Computed effects of sequence swaps in an antibody Fv against a CDI immunity protein domain-containing protein from Bacillota

Target, CDI immunity protein domain-containing protein: MMSFEQVIDIFGDYLALDTEMEVCKSRYGYIRVEFHGTGELPGYCSGMVCHTPKELFDLLLSDYESYLEIQRTKGCRNVTEEDKNEIAALCQSHLERWEKGNAR
Starting design, an antibody Fv numbered sequentially along each chain (H: heavy, L: light): VH: QVQLQQPGAELVRPGASVKLSCKASGYDFKYHYMNWFKQRPDQGLEWIGRIIAFDGVTHYNQKFKDKAILTVDRSSSTAYMQLSSLTSEDSAVYYCTRTETRSYPSNALKYWGQGTSVTVSS VL: DVVMTQTPLSLPVSLGDQASISCRSSQTLLNSRGNNLLHWYLQKPGQSPKLLIYKASNRFSGVPDRFSGSGSGTDFTLKISRVEAEDLGVYFCSQALQLPFTFGGGTKLEIK

Structure prediction before any mutation:
């Protein structure tokens, strides 16, 4: 079964690009947190605790999809079918690595 | 695509409670905050709070902390807001909303339910 | 809480006029990435608000180019270059930098 660290490796490309969040180890698993450095949303809470590698994988896949959508649309237009297809292709690569890692 | 479905109207008595629903479709419900807003005539829009189904974490506007309770049902992709001890001041249209993305970049409220008109009358 | 102040509260116009709506915040809305987390919405009668302009100056998909947003920090403006009948309704600015999210009191764009 995949470890948390193997899941993080799958998303190494995404995590290197998205400077607005990080994944931190905790006593209870891994925590996905949003950027803390500038007080952009005082009282904003984004700590999502993942107790299993599957929870982390599912969360990071969702984050990556959302990130890709914003990169393509700049938030100023709706996604097209071409956008959806390209995003799905990139996400499929990560899904395949997850599936291969768990087939062992 | 993303849809947020709300009942059109609720008529309730003073002092009672009401539980408003917002049924979501077209996205992965678990990973996005559902926001709730109150709009009275001539009063603009007030943010009540938000909830995420991933772990049930909520954030409340302090003004509504003792008035509203936010819950979710993952199996039906439905968010709920219970309003208690209703008075005429609670008569308003209540919206559920979702942002453009689940992350930081804008927090723009792209997706809005049609609103539920709550009327508190004796 | 970040206080959002809109002016005017009512803006009567003739069709084809230019309209200008001001929105001011009690503190800067500029985030660490250089984005102003200030959004504009239009609410037509009997409808929910619709996103019009996001991050101060970016038109959302399907929004006509006669709408423009400008400003930074605490002072923002929405302009409509040639008002059409479909533009009538209530305009709201909102900040999305801090919880609670807050809205201006609205500006009703209406025919003289």
């Amino acid at each position: 079964m995949m470890s948390f660290e193997q899941v993080i490796d799958i998303f190494g490309d995404y995590l290197a690009l998205d400077t607005e969040m990080e994944v931190c180890k905790s006593r209870y698993g891994y925590i996905r947190v949003e950027f803390h450095g500038t007080g952009e949303l005082p009282g904003y809470c984004s700590g999502m605790v993942c107790h299993t590698p599957k929870e982390l994988f599912d969360l990071l896949l969702s984050d990556y999809e959302s990130y890709l959508e914003i990169q393509r649309t700049k938030g100023c237009r709706n996604v097209t079918e071409e956008d959806k297809n390209e995003i799905a292709a990139l996400c499929q690569s990560h899904l395949e690595r997850w599936e291969k890692g768990n087939a062992r | 695509q993303v849809q947020l479905q709300q009942p059109g109207a609720e008529l309730v008595r003073p002092g009672a409670s009401v539980k408003l629903s917002c049924k979501a479709s077209g996205y992965d419900f678990k990973y996005h905050y559902m926001n709730w807003f109150k709009q009275r005539p001539d009063q603009g829009l007030e943010w009540i709070g938000r909830i995420i189904a991933f772990d049930g974490v909520t954030h409340y506007n302090q003004k509504f902390k003792d008035k509203a309770i936010l819950t979710v049902d993952r199996s039906s992709s439905t968010a709920y807001m219970q309003l208690s001890s209703l008075t005429s001041e609670d008569s308003a249209v209540y919206y559920c909303t979702r942002t453009e993305t689940r992350s930081y970049p804008s927090n723009a409220l792209k997706y809005w339910g049609q609103g539920t008109s709550v009327t508190v009358s004796s | 809480d970040v206080v959002m102040t809109q002016t005017p509260l009512s803006l009567p116009v003739s069709l084809g006029d230019q309209a200008s709506i001001s929105c001011r915040s009690s503190q800067t809305l500029l985030n660490s990435r250089g984005n102003n987390l200030l959004h504009w919405y239009l609410q037509k009668p009997g409808q929910s608000p619709k996103l019009l302009i996001y991050k101060a100056s970016n038109r959302f998909s399907g929004v006509p180019d006669r709408f423009s947003g400008s400003g930074s920090g605490t002072d923002f403006t929405l302009k409509i270059s040639r008002v059409e009948a479909e533009d009538l309704g209530v305009y709201f600015c909102s900040q999305a930098l801090q919880l609670p999210f807050t809205f201006g009191g609205g500006t009703k764009l209406e025919i003289k």
Every structure and every binding outcome described here was computed, and nothing was measured in the laboratory.

The variant H:R102Q changed one residue of CDR-H3 in the starting design, which was then the current lead. H:Arg102 formed a salt bridge with target Asp63, packed against it, and hydrogen-bonded to the backbone of target Leu59. It also sat close to target Arg32, a like charge. The swap kept a polar side chain but removed the positive charge. The predicted effect was negative, and the lead was unchanged. The new side chain's position was not predicted confidently enough to list its contacts. Loss of the charge pairing with Asp63 is a likely reason in this setting.

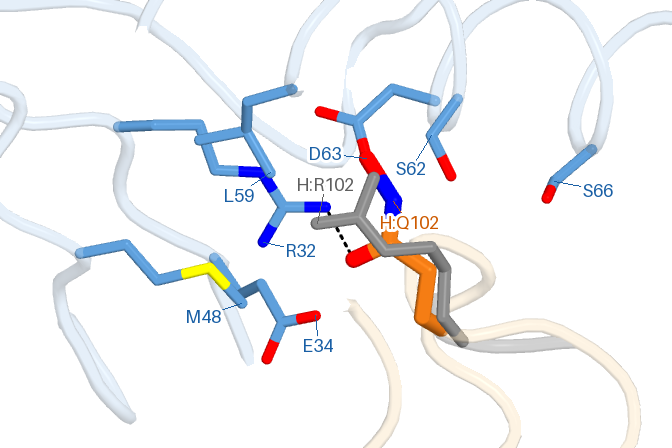
H:R102Q with target Arg32, Glu34, Met48, Leu59, Ser62, Asp63 and Ser66; the old side chain is gray, the new one orange and the target's residues blue. Each close-up shows one of several predicted models, with close polar atoms joined by dashes; the description keeps to bonds found in a majority of the models.

The next variant joined three swaps: H:I52N and H:D55I in CDR-H2, and L:L97M in CDR-L3. H:Ile52 packed on target Met48. H:Asp55 had only marginal contact with target Gly47, Met48 and Val49, and L:Leu97 had equally slight contact with target Glu40. Predicted affinity fell, so the starting design remained the lead. The variant's binding pose was too uncertain for its contacts to be read. Placing polar Asn where Ile had met Met48 may have contributed, but the three swaps were not separated.

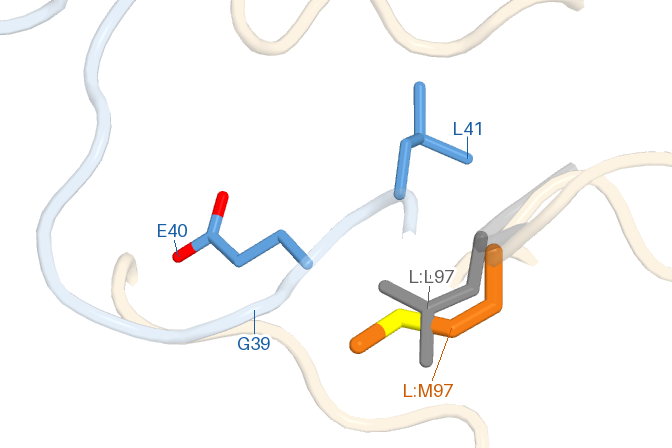
L:L97M, with the variant laid onto the earlier design's pose, beside target Gly39, Glu40 and Leu41.

L:R33N altered CDR-L1. In the lead, L:Arg33 formed a salt bridge with target Glu20, packed on it, and hydrogen-bonded to target Thr19. Asn is shorter and uncharged. Predicted affinity was about the same, and the swap was not carried forward. Since L:Asn33 had no reliably placed contacts, the structure did not explain how the loss of an apparent salt bridge was tolerated.

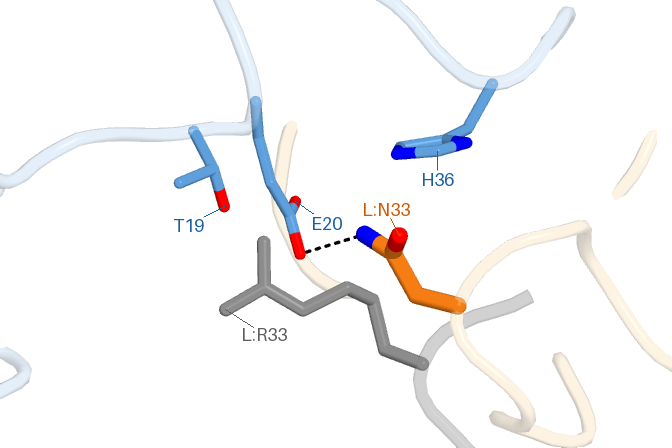
L:R33N with target Thr19, Glu20 and His36.

Another variant combined H:Y104E and H:K110G in CDR-H3 with L:L97Y in CDR-L3. H:Tyr104 packed on target Glu20, H:Lys110 hydrogen-bonded to target Asn78, and L:Leu97 lay at the margin of target Glu40. The combination was predicted to weaken binding, and the lead stood. No new contacts could be assigned with confidence. An acidic residue at H:104 would probably be unfavorable near the acidic Glu20, though the other two swaps may have shared in the loss.

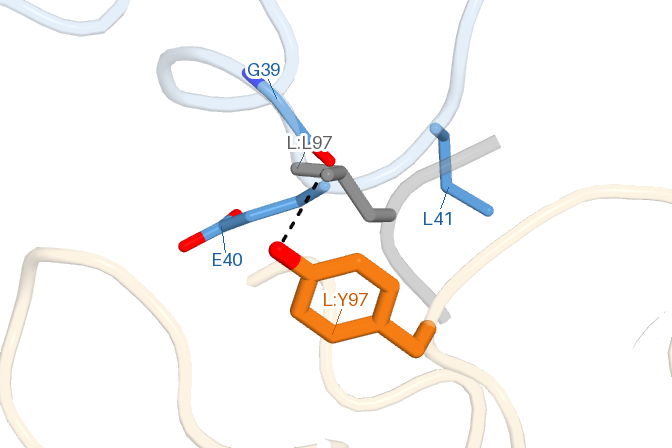
L:L97Y with target Gly39, Glu40 and Leu41.

H:T101I replaced a small polar residue of CDR-H3 with a larger, greasy one. H:Thr101 packed on target Ile70, a helix residue. The modelled interface deteriorated, and Thr was retained in the lead. Ile might have been expected to suit a hydrophobic neighbor, but its placement was uncertain, and the available contacts gave no clear reason for the decline.

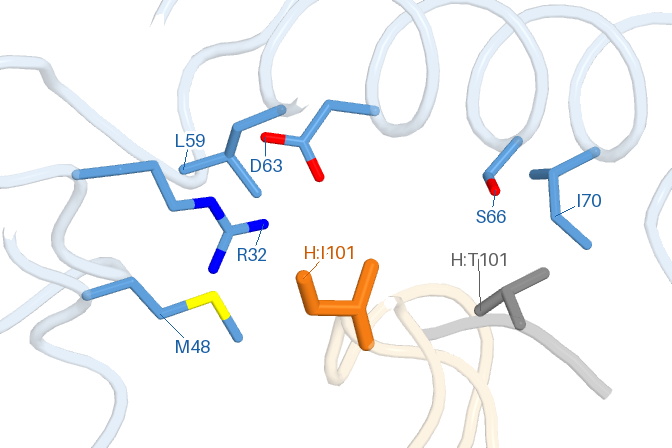
H:T101I, with the variant laid onto the earlier design's pose, beside target Arg32, Met48, Leu59, Asp63, Ser66 and Ile70.

Four swaps were then made together: H:F54S in CDR-H2, H:R102N and H:Y104D in CDR-H3, and L:F60Y in CDR-L2. H:Phe54 packed on target Met48 and Val49. H:Arg102 held its salt bridge with target Asp63 and its hydrogen bond to the backbone of Leu59, while H:Tyr104 packed on target Glu20. L:Phe60 made only slight contact with target Gly75, Cys76 and Asn78. Predicted affinity decreased, leaving the starting design in the lead. The new contacts could not be resolved. Replacing the Phe54 ring with small, polar Ser probably cost hydrophobic packing, but this variant could not divide the loss among its four swaps.

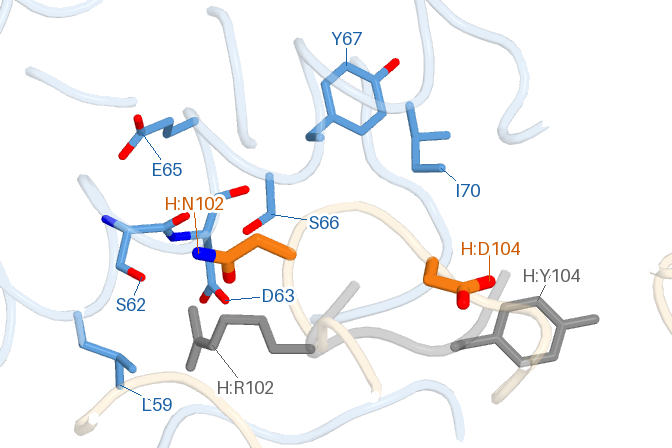
H:R102N and H:Y104D, with the variant laid onto the earlier design's pose, beside target Leu59, Ser62, Asp63, Glu65, Ser66, Tyr67 and Ile70.

H:R102Q returned alongside H:H32K in CDR-H1 and L:Y54Q, a framework position in the light chain. H:His32 had no steady target contact, and H:Arg102 made the contacts with Asp63 and Leu59 already described. L:Tyr54 packed on target Gly75 and Cys76 and hydrogen-bonded to the backbone of Lys74, Gly75 and Cys76. Predicted affinity rose strongly, and this variant, with all three swaps, became the current lead. The binder shifted on the target. H:Lys32 now hydrogen-bonded to target Ser66, H:Gln102 to the backbone of Asp63, and L:Gln54 to the backbone of Gly75. H:Phe54 gained packing on Leu59 and L:Phe60 on Cys76, while H:Thr101 lost Ile70 and H:Lys110 lost its hydrogen bond to Asn78. The shifted pose may explain why Gln102 was acceptable here but not alone; the gain belongs to the combination.

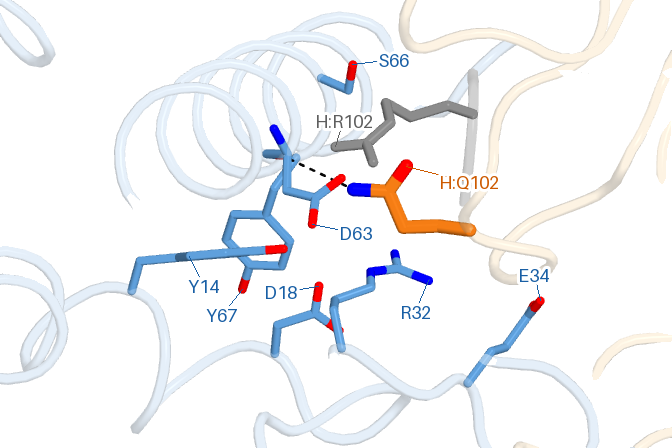
H:R102Q, with the old binder laid onto the new pose, beside target Tyr14, Asp18, Arg32, Glu34, Asp63, Ser66 and Tyr67.

On this new lead, one variant carried H:Y31K in CDR-H1, L:L30D in CDR-L1 and L:S61I in CDR-L2. H:Tyr31 packed on target Asp58, Leu59 and Ser62. L:Leu30 had no steady contact, whereas L:Ser61 packed on target Arg77 and shared a backbone-to-backbone hydrogen bond with Cys76. The variant was predicted to weaken binding greatly, so none of its swaps was kept. Its contacts were not confidently defined. Exchanging the aromatic Tyr31 for Lys may have sacrificed packing, but the effects of the three swaps remained entangled.

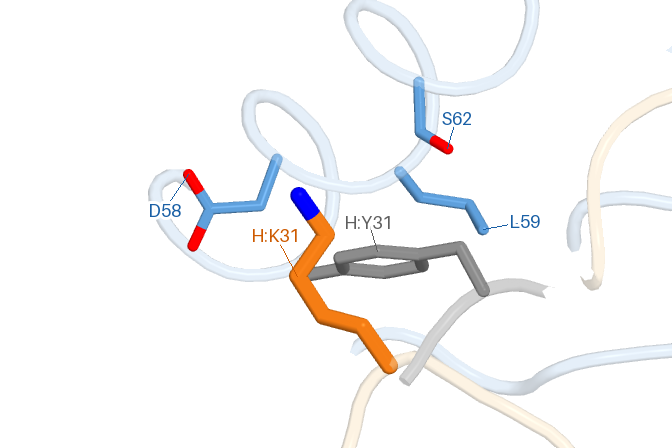
H:Y31K with target Asp58, Leu59 and Ser62.

A further variant paired H:T101D and H:Y111R, both in CDR-H3, with L:F60Y in CDR-L2. In the shifted pose of the lead, H:Thr101 hydrogen-bonded to target Arg32 and Asp63 and packed on Met48. H:Tyr111 only grazed target Glu69 and Asn78, while L:Phe60 packed on Cys76 and Arg77. The predicted effect was strongly negative, and the lead was retained. The pose was again too uncertain to give new contacts. A negative Asp at H:101 could have been repelled by nearby Asp63, although neither of the other swaps can be excluded as a cause.

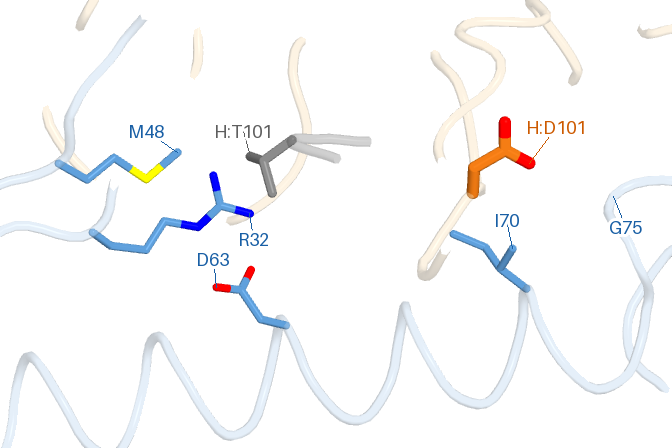
H:T101D, with the variant laid onto the earlier design's pose, beside target Arg32, Met48, Asp63, Ile70 and Gly75.

L:A96S made a small change in CDR-L3, adding a hydroxyl group. L:Ala96 had no steady contact with the target. Predicted affinity stayed about level, and Ala was kept. L:Ser96 likewise found no steady contact, so its distance from the target probably accounts for the absence of a clear effect.

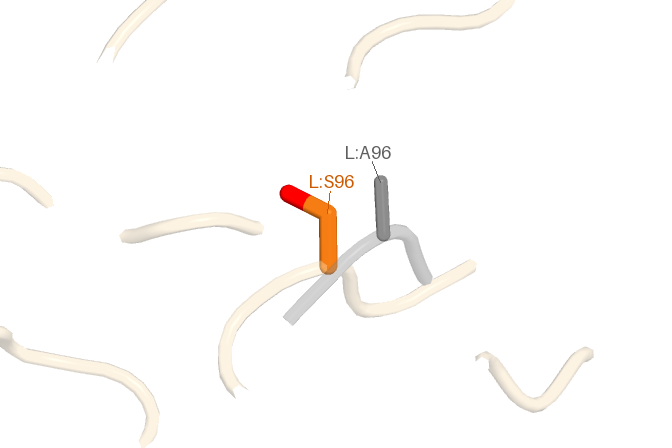
L:A96S, with no target residue close enough to be drawn.

H:E100Y exchanged an acidic residue in CDR-H3 for an aromatic one. H:Glu100 hydrogen-bonded to target Ser66. The modelled interface improved, and H:Tyr100 joined the three earlier swaps in the current lead. The new residue packed on target Ser66 and Ile70 and hydrogen-bonded to Glu69. A ring able to pack on Ile70 while its hydroxyl group meets a polar partner probably suited this mixed surface better than the acid did.

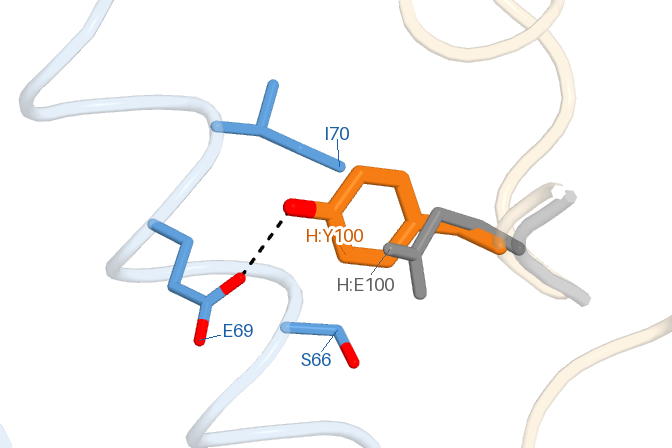
H:E100Y with target Ser66, Glu69 and Ile70.

Four positions changed in the next variant: H:Y33S in CDR-H1, H:Y100L and H:P105G in CDR-H3, and L:R33F in CDR-L1. H:Tyr33 hydrogen-bonded to target Ser46, and H:Tyr100 made its contacts with Ser66, Glu69 and Ile70. H:Pro105 had no steady contact. L:Arg33 hydrogen-bonded to both the side chain and backbone of target Thr19, packed on Glu20, and formed a salt bridge with it. Predicted affinity fell sharply, and the lead did not change. No replacement contacts were confidently placed. Leu cannot supply the ring or hydroxyl group of Tyr100, which may have contributed, but the result did not isolate that swap.

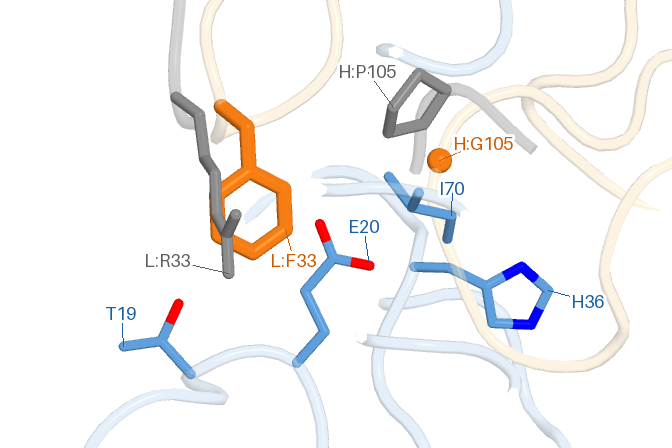
L:R33F and H:P105G with target Thr19, Glu20, His36 and Ile70.

H:P105S tested a different residue at the same CDR-H3 position, by itself. H:Pro105 still had no steady target contact in the lead. The swap was predicted to strengthen binding and was carried forward. H:Ser105 packed on target Ile70. Elsewhere, H:Asp28 gained a hydrogen bond to Ser62 but came near Glu65, a like charge, and the backbone of H:Ser103 hydrogen-bonded to Glu34. Hydrogen bonds from H:Tyr33 to Ser46, H:Thr101 to Asp63 and H:Gln102 to Tyr14 were lost. With gains and losses both present, the contacts did not single out a cause.

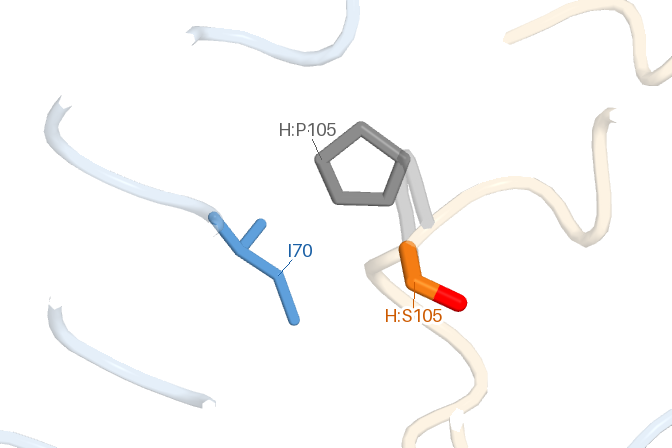
H:P105S with target Ile70.

H:D28N removed a negative charge from CDR-H1. H:Asp28 hydrogen-bonded to target Ser62 but lay near the like-charged Glu65. The predicted effect was close to neutral, and Asp was retained for the time being. H:Asn28 made only slight contact with Ser62. Relief from charge repulsion may have offset the lost hydrogen bond.

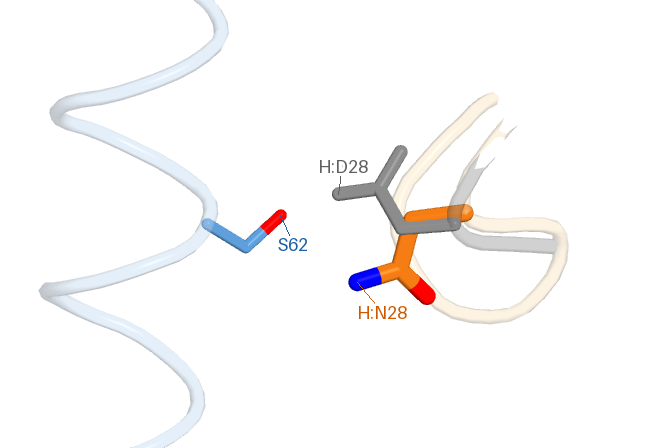
H:D28N with target Ser62.

H:Y100R returned to the CDR-H3 position where Tyr had entered the lead. H:Tyr100 packed on target Ser66 and Ile70 and hydrogen-bonded to Glu69. The predicted effect of Arg was strongly negative, so Tyr stayed. Yet H:Arg100 still packed on Ile70, hydrogen-bonded to Ser66, and formed a salt bridge with Glu69. Elsewhere, H:Tyr111 lost packing on Asn78, and L:Gln54 lost its hydrogen bond to the backbone of Lys74 and its packing on Gly75. Loss of the aromatic ring is one possible reason, but the local contacts alone did not explain so large a drop.

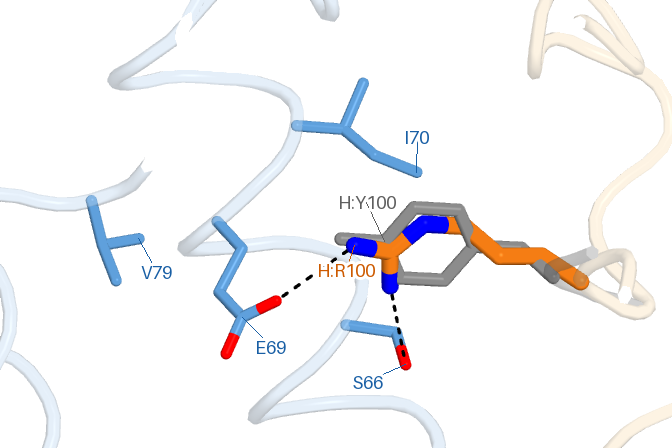
H:Y100R with target Ser66, Glu69, Ile70 and Val79.

H:F54L kept a hydrophobic side chain in CDR-H2 but removed its ring. H:Phe54 packed on target Met48 and Val49. Predicted affinity decreased, and Phe remained in the lead. H:Leu54 still packed on Met48 but no longer on Val49. H:Gln102 gained packing on Ile70, while L:Gln54 lost its hydrogen bond to the backbone of Gly75 and L:Phe60 its packing on Asn78. The smaller side chain probably covered this greasy patch less fully.

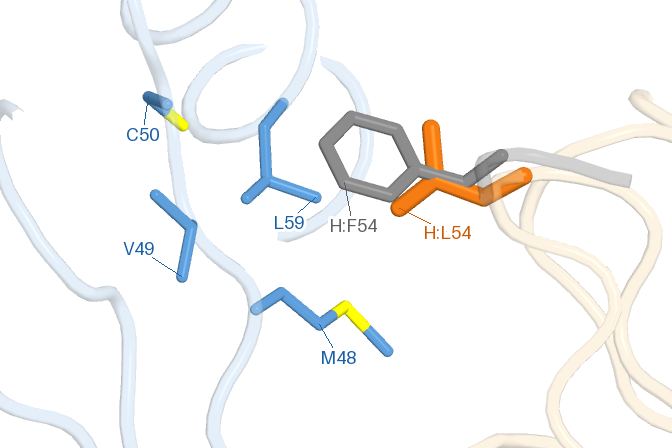
H:F54L with target Met48, Val49, Cys50 and Leu59.

H:D28N was next combined with three CDR-H3 swaps, H:T101I, H:N107F and H:Y111F. H:Asp28 had its hydrogen bond to Ser62 and its unfavorable proximity to Glu65. H:Thr101 hydrogen-bonded to target Arg32, H:Asn107 barely reached Thr38, and H:Tyr111 both packed on and hydrogen-bonded to Asn78. Predicted affinity increased, and all four swaps entered the current lead. H:Asn28 remained marginal to Ser62, and H:Phe107 to Thr38. H:Ile101 packed on Arg32 and Met48, while H:Phe111 kept its packing on Asn78 without the hydrogen bond. L:Phe60 lost packing on Asn78. Hydrophobic contact between Ile101 and Met48 may have helped, but the contributions were not separated; D28N alone had made little difference.

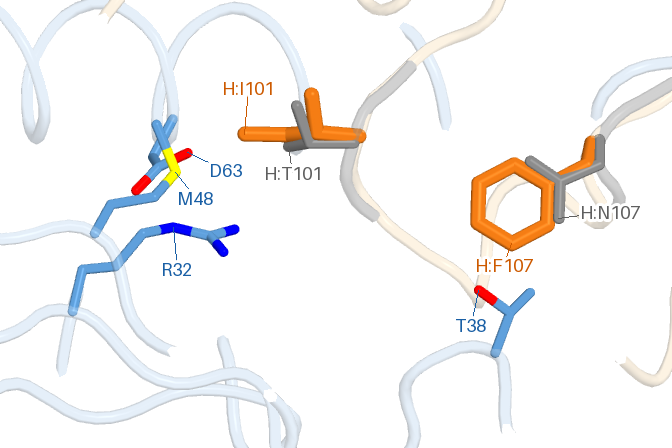
H:T101I and H:N107F with target Arg32, Thr38, Met48 and Asp63.

The variant that followed brought together H:Q102D and H:K110T in CDR-H3 with L:S61Y in CDR-L2. H:Gln102 hydrogen-bonded to target Asp63. H:Lys110 lay at the edge of Gly75, Arg77 and Asn78, and L:Ser61 packed on Arg77 and shared its backbone-to-backbone hydrogen bond with Cys76. The modelled interface deteriorated severely, and all three swaps were rejected. Their new contacts could not be assigned reliably. Asp at H:102 would place a negative charge near Asp63, a plausible source of repulsion, but the other changes may also have mattered.

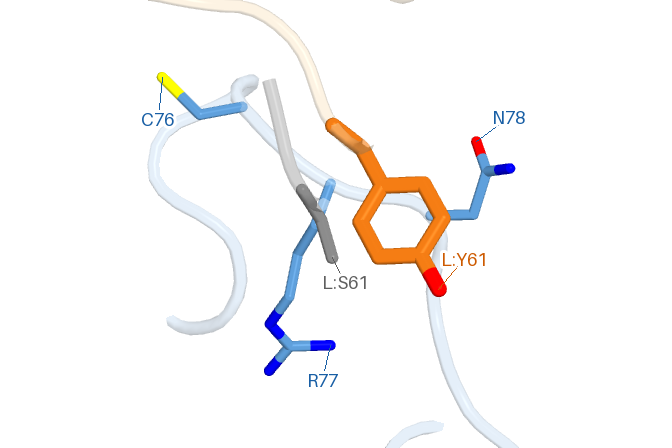
L:S61Y with target Cys76, Arg77 and Asn78.

The best design overall was therefore the lead carrying H:D28N, H:H32K, H:E100Y, H:T101I, H:Q102 in place of Arg, H:P105S, H:N107F, H:Y111F and L:Y54Q. Its predicted affinity was far above that of the starting design.

Final design: VH: QVQLQQPGAELVRPGASVKLSCKASGYNFKYKYMNWFKQRPDQGLEWIGRIIAFDGVTHYNQKFKDKAILTVDRSSSTAYMQLSSLTSEDSAVYYCTRTYIQSYSSFALKFWGQGTSVTVSS VL: DVVMTQTPLSLPVSLGDQASISCRSSQTLLNSRGNNLLHWYLQKPGQSPKLLIQKASNRFSGVPDRFSGSGSGTDFTLKISRVEAEDLGVYFCSQALQLPFTFGGGTKLEIK

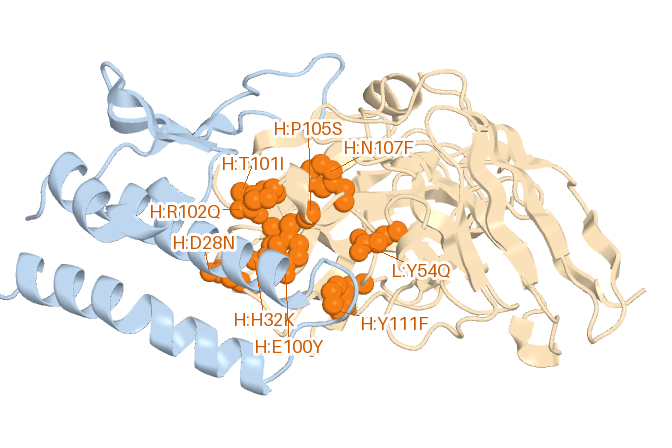
The whole final complex, with the target pale blue, the binder pale orange, and side chains that differ from the start shown as orange spheres.

Taken together, the predictions favored an aromatic and hydrophobic heavy-chain surface with selected polar contacts. Tyr at H:100 was the clearest preference: it improved on Glu, and Arg was much worse. It faced Ser66, Glu69 and Ile70. Phe at H:54 was favored over Leu for covering Met48 and Val49. H:Tyr31, against Asp58, Leu59 and Ser62, and H:Tyr104, against Asp18, Glu20, Tyr67 and Ile70, also appeared worth keeping, though their replacements were tested only in combinations. Acidic residues at H:104 are best avoided near Glu20, with the same reservation.

Other preferences depended on context. Gln at H:102 was unfavorable alone in the original pose but belonged to the much stronger combination that shifted it; in the final design it hydrogen-bonded to Asp63. Ile at H:101 likewise failed alone early on, then formed part of a favorable combination, packing on Arg32 and Met48. Asp at either position appeared only in much weaker combinations. Ser at H:105 was favored over Pro, and Phe at H:111 was compatible with packing on Asn78.

On the light chain, the predictions supported keeping Gln54 near Lys74 and Gly75, Phe60 near Cys76 and Arg77, and small Ser61 beside those same two residues, although none of these choices was isolated. L:Arg33 met Glu20 and His36 in the final design, but its early exchange for Asn was nearly neutral, so its salt bridge should not be assumed essential. A useful binder for this target would thus keep the aromatic contacts, match polar groups to the acidic surface, and avoid adding negative charge near Asp63 or Glu20.